Substitutions in a minibinder against a BON domain-containing protein

The target, a BON domain-containing protein from Rhizobiaceae, possibly one domain of it: MVFKPATFHELPPTIEVENPTQAMLETAVADALGSDSALDATGVSVVARGATITLSGSVLTDEEVVRAIEVASRIDGVKRVDNRLSAQSPNLAWRGELN

The starting binder, 88 residues long: SKKFKVTPEMKKRQAEILAMIEKEARKQGYSLEAIEKLKKVYINLMKKGNRVMFKVILRQTGEIIKAYGLEEAMKIYEELEKEVKKYQ

The site comprises a helical face of the target (P20, A23, M24, E26, T27, A30, D31, G34, S35), loop residues A41 to G43, and strand residues V44, V46 and V47. All structures and effects here come from computation, not from experiment. Each step makes substitutions in the reference, the best binder so far. Initially that is the starting binder, which has no reliable placement on the target.

Step 1 makes I35V in helix 2 and N50Q in a loop, where no contacts can yet be assigned. The pair renders the binder less potent at binding the target in the prediction. The variant is also unplaced, so contacts offer no explanation.

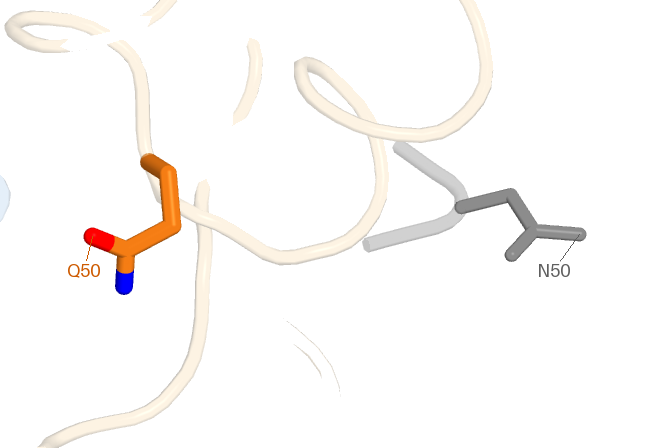
N50Q, with no target residue nearby; in close-ups the old side chain is gray, the new one orange and target residues blue. These views use one predicted model apiece and draw its polar contacts as dashes; a bond that most other predictions lack is treated as absent in the text.

Step 2 tries E63I, trading a charge in helix 3 for a branched hydrocarbon. Following E63I, predicted binding is reduced. The binding mode remains uncertain, and the starting binder is kept.

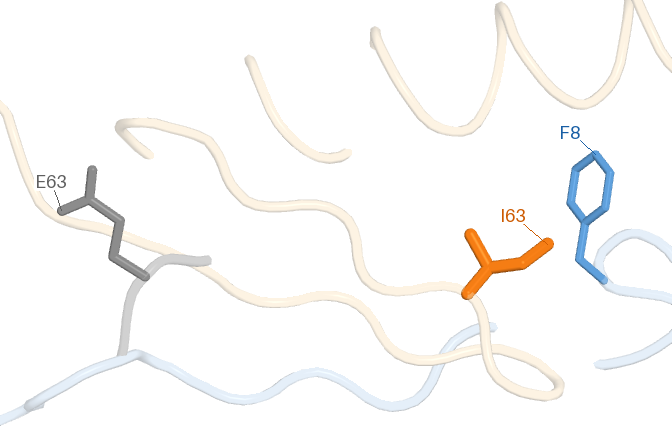
E63I with target F8, the two designs superposed.

Step 3 places lysines in a loop and in helix 3 with Y30K and E63K. The modelled interaction loses strength against the reference, still without a dependable pose. Both replacements of E63 have fared worse, though here Y30K may be responsible.

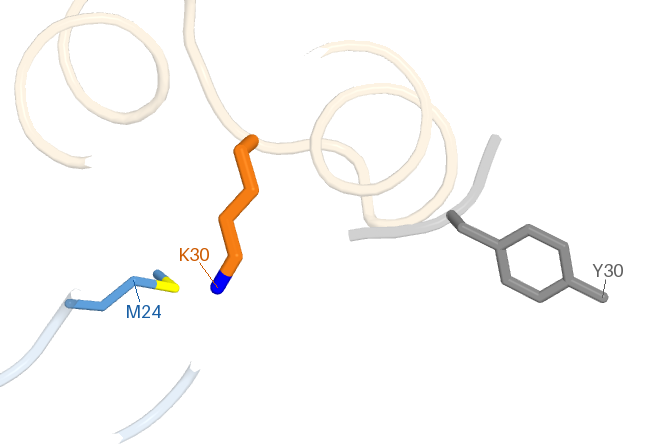
Y30K with target M24, the two designs superposed.

Step 4 makes L80I in helix 4, again with no known contacts to go on. What L80I does, basically, is boost predicted binding, and the variant becomes the reference. The binder now has a defined pose, with I80 resting against target M24 and T27. Isoleucine branches closer to the backbone than leucine, and that shape probably fits better against the methionine chain and the threonine methyl group.

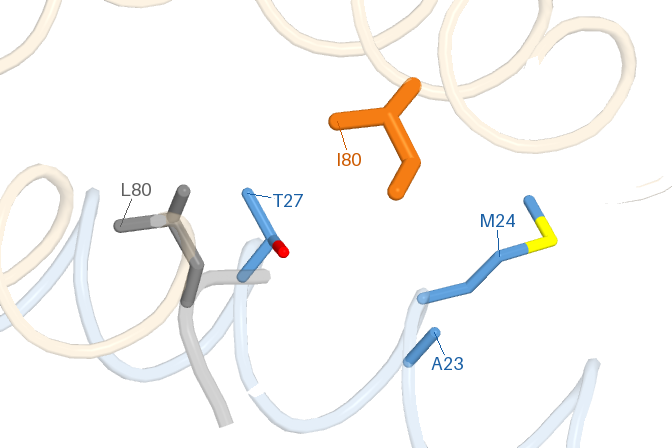
L80I with target A23, M24 and T27.

Step 5 combines I17V in helix 1 with L32E in helix 2, both at residues without lasting target contact. This binder should bind much less avidly than the reference, and its pose becomes uncertain. Shrinking one hydrophobic residue and charging another may disturb the binder's own fold.

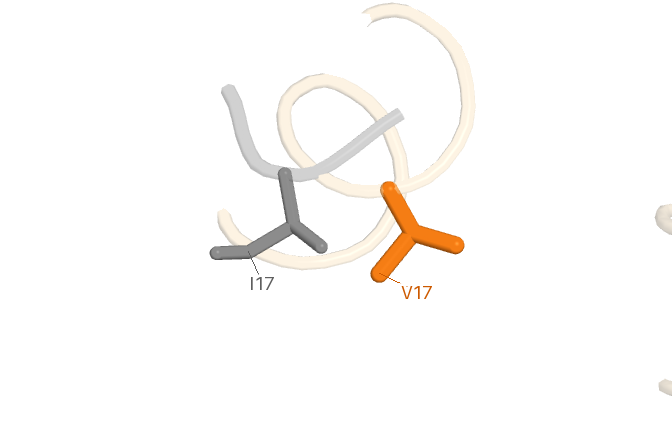
I17V on superposed designs, with no target residue nearby.

Step 6 pairs K3R, in a loop off the interface, with Y68E in helix 3. Y68 hydrogen-bonds to the backbone of target E16 and lies against target P20. Taken together, the substitutions appear to disfavor binding in the model. No clear pose survives; losing the ring against proline may matter in this setting, but its effect is not isolated.

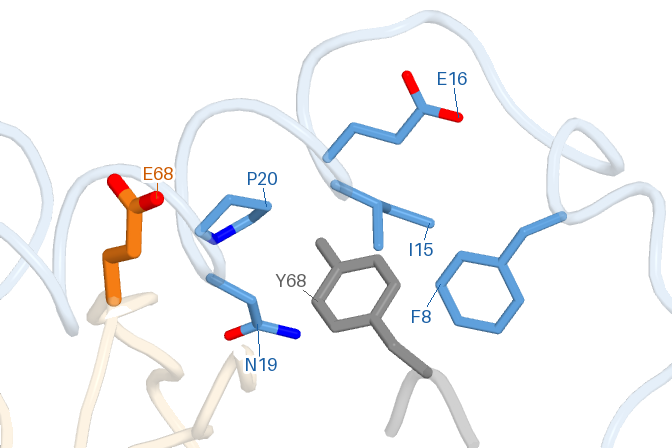
Y68E with target F8, I15, E16, N19 and P20, the two designs superposed.

Step 7 makes N50K, K55S, I65D and I76V. N50 hydrogen-bonds to the backbone of target D31 and lies on target G34, while K55 bonds to the backbone of target T42 and V44. I76 covers target P20, and I65 has no stable partner. The set renders the binder far less potent in the prediction, with no settled pose. Serine is probably too short to replace lysine's bonds, though any of the substitutions could contribute.

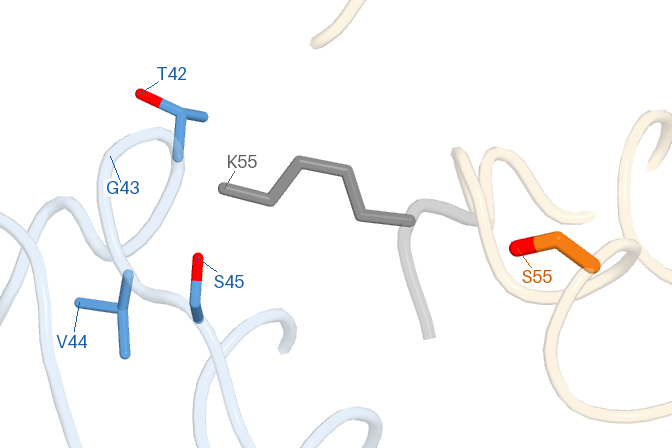
K55S with target T42, G43, V44 and S45, the two designs superposed.

Step 8 brings I64K, Y68S, I76L and I80F. On the target, the old residues respectively graze A23, meet E16 and P20, cover P20, and rest on M24 and T27. Following these substitutions, computed binding is reduced and the placement becomes unreliable. A new charge and reshaped side chains may together spoil the fit to this largely nonpolar patch.

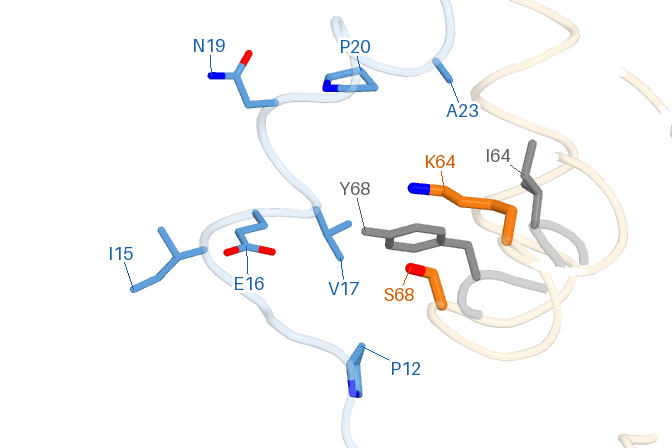
Y68S and I64K with target P12, I15, E16, V17, N19, P20 and A23.

Step 9 tests V6P in a loop and F54Y in helix 3, where neither residue holds on to the target. The modelled interaction gains strength over the reference, and both are carried forward. Neither new residue makes a persistent contact, so the benefit is presumably indirect, perhaps from proline stiffening the loop.

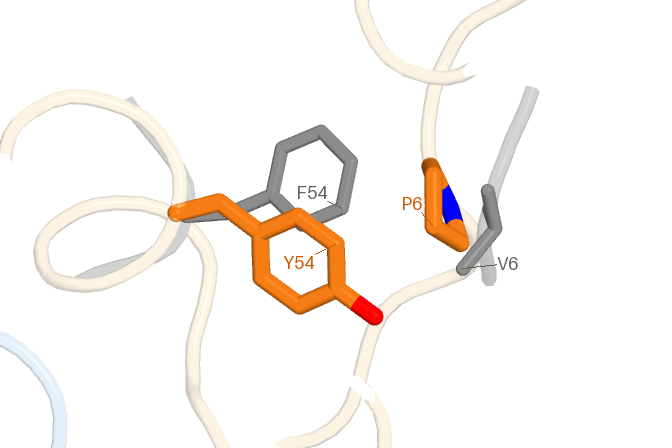
V6P and F54Y, with no target residue nearby.

Step 10 makes I43L, R51S, I64L and Y68E. I43 is off the interface, R51 lies on target T42 and bonds to its backbone, and I64 sits against target A23. Y68 now contacts target E18, N19 and P20, with hydrogen bonds to the backbone of E18 and N19. What this set does is boost predicted binding greatly, giving a new reference.

L64 stays on target A23, S51 only brushes target T42, and L43 and E68 have no regular partner. Binder I57 also loses its packing, and Q60 its hydrogen bond, with target T27. These contacts do not explain the gain, and no single substitution can be credited. Y68E also featured in step 6, so tyrosine's contacts are dispensable at least in this combination.

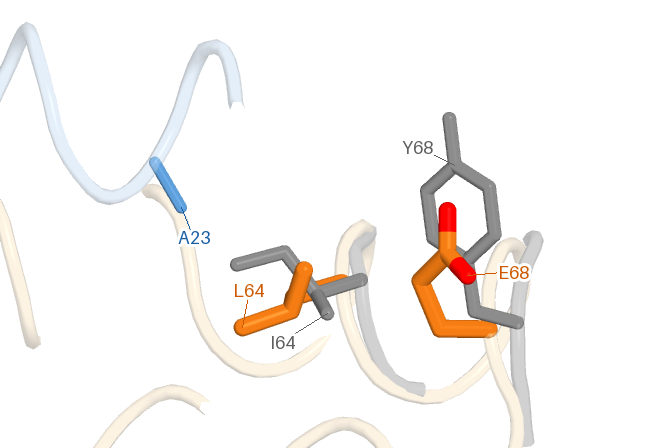
Y68E and I64L with target A23, the two designs superposed.

Step 11 adds charges with L38K, in helix 2 away from the target, and S51D, at the light contact with target T42. The binder should bind far less avidly than the reference, and it has no well-defined pose. Lysine may weaken the binder's core, or aspartate may sit poorly near an acidic target.

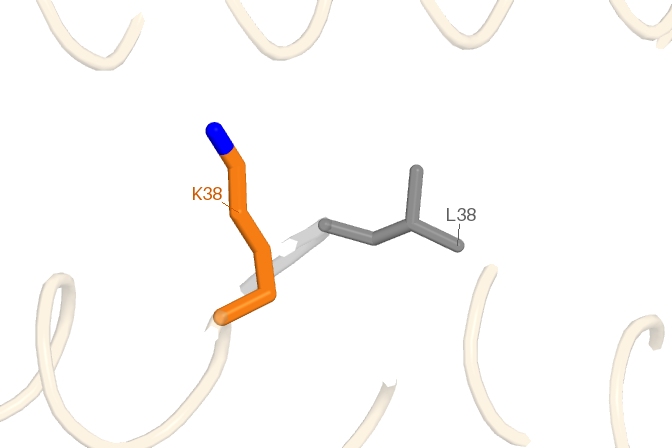
L38K on superposed designs, with no target residue nearby.

Step 12 makes R59F, L64I, E79W and I80M. R59 forms a salt bridge with target E26 and bonds to the backbone of target V46. L64 meets target A23, E79 skims target M24, and I80 rests on target M24 and T27. Taken together, these appear to disfavor modelled binding strongly, and the pose is lost. Phenylalanine can supply neither of arginine's polar interactions, which is one plausible cause.

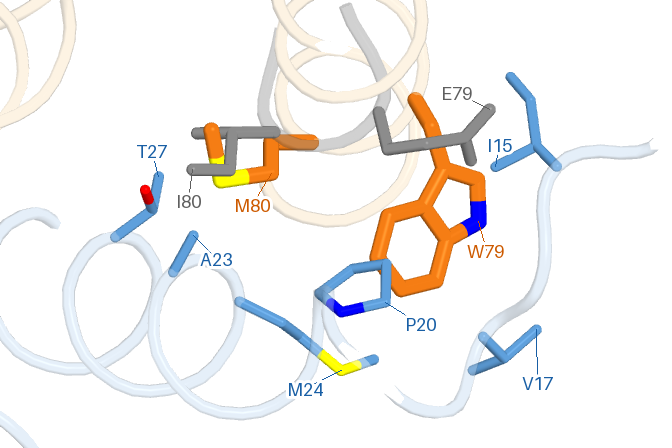
I80M and E79W with target I15, V17, P20, A23, M24 and T27.

Step 13 combines K2Y, L64I, V84L and Y87F. K2 bonds to the backbone of target D36, L64 contacts target A23, and V84 and Y87 lightly touch target D31. The set is predicted to render the binder much less potent, with no firm placement. L64I recurs from step 12, hinting that leucine suits this reference, though earlier references held their pose with isoleucine.

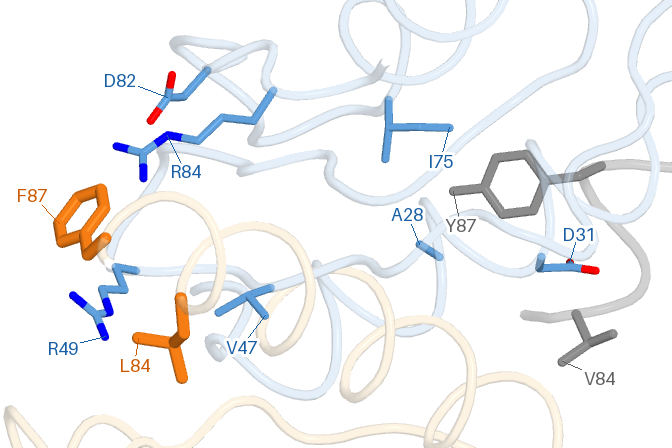
V84L and Y87F with target A28, D31, V47, R49, I75, D82 and R84, the two designs superposed.

Step 14 makes S51P and G62E in helix 3, where S51 brushes target T42 and G62 has no consistent contact. Following the pair, predicted binding is essentially unaltered, and the reference stays. P51 settles against target T42, while E62 remains free. Target D31 gains packing from binder V84 and a hydrogen bond from the backbone of binder K85, so added contacts need not mean a better design. Proline is probably tolerated because it falls at the start of the helix.

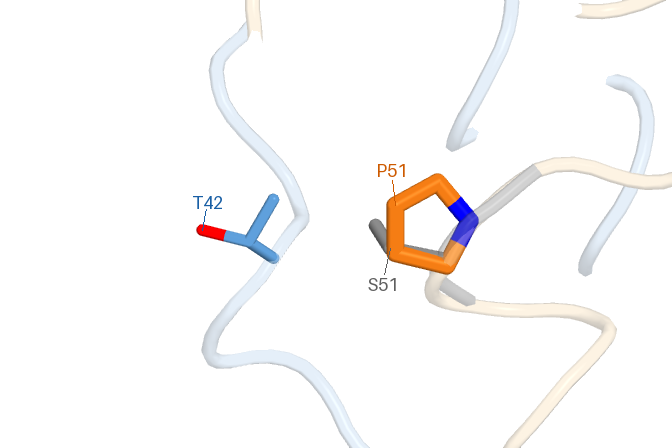
S51P with target T42.

Step 15 brings K2R, R59G, E71Y and Q88L. K2 bonds to target D36, R59 engages target E26 and V46, E71 is off the interface, and Q88 grazes target D31. The computed interaction loses a great deal of strength, along with its defined pose. Glycine removes the salt bridge and tends to destabilize helices. Both replacements of R59 accompany large losses, which suggests that arginine matters, although neither was tested alone.

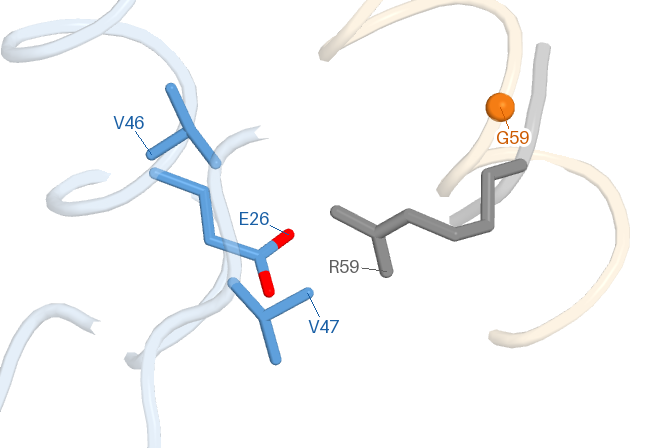
R59G with target E26, V46 and V47, the two designs superposed.

Step 16 makes Y30F and G49S, at loop residues with no sustained target contact. What the pair does, basically, is boost predicted binding, and it is kept. Neither new residue engages the target, but binder I57 again lies against target T27. A subtle shift in how helix 3 is presented may be the reason.

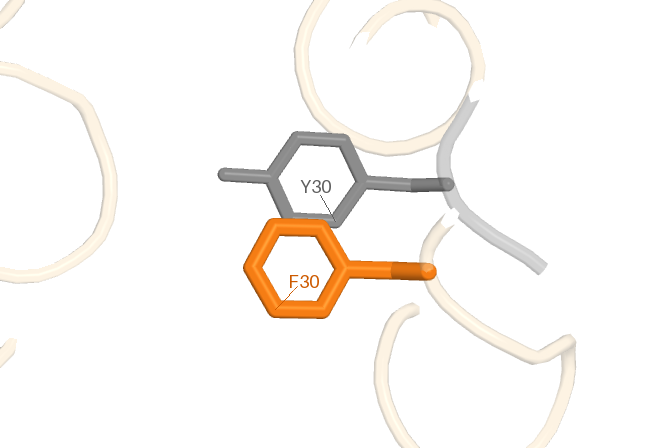
Y30F, with no target residue nearby.

This last reference is the best design overall, predicted to bind far better than the start and with a confidently modelled interface. It carries V6P, Y30F, I43L, G49S, R51S, F54Y, I64L, Y68E and L80I.

Its sequence is: SKKFKPTPEMKKRQAEILAMIEKEARKQGFSLEAIEKLKKVYLNLMKKSNSVMYKVILRQTGELIKAEGLEEAMKIYEEIEKEVKKYQ

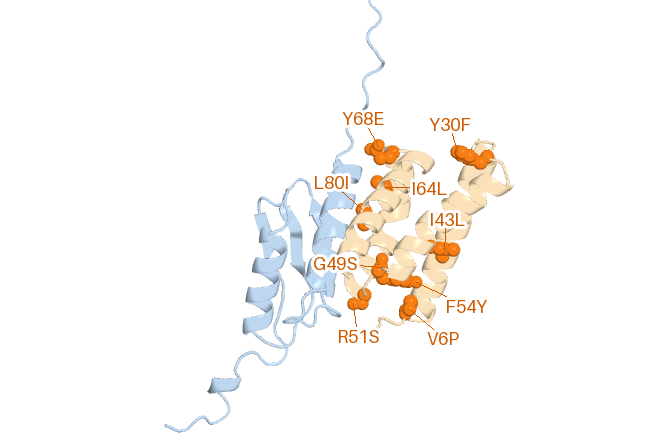
The final complex, with the target pale blue, the binder pale orange and side chains that differ from the start as orange spheres.

Against this target, the predictions favor aliphatic side chains along the exposed helix. Binder I76 covers target P20 and M24, L64 meets target A23, and I80 lies on target M24 and T27. Isoleucine at 80 is the only gain traced to a single substitution. Binder V52, M53, V56 and I57 extend this packing over target E26, T27, A30, D31, G34 and A41.

Around that surface, the predictions favor hydrogen-bond donors with suitable reach. Binder R59 pairs with target E26 and the backbone of target V46, while Q60 bonds to target E26 and rests on target A23. Binder K55 reaches the backbone of target T42 and V44, and N50 that of target D31. Binder position 51 accepts serine or proline, and position 68 need not be aromatic.

The predictions argue against replacing N50, K55 or R59, putting larger side chains at 80, and charging the binder's hydrophobic positions, although these cautions rest on combined substitutions. Positions off the interface also deserve attention, since changes there move predicted binding in both directions.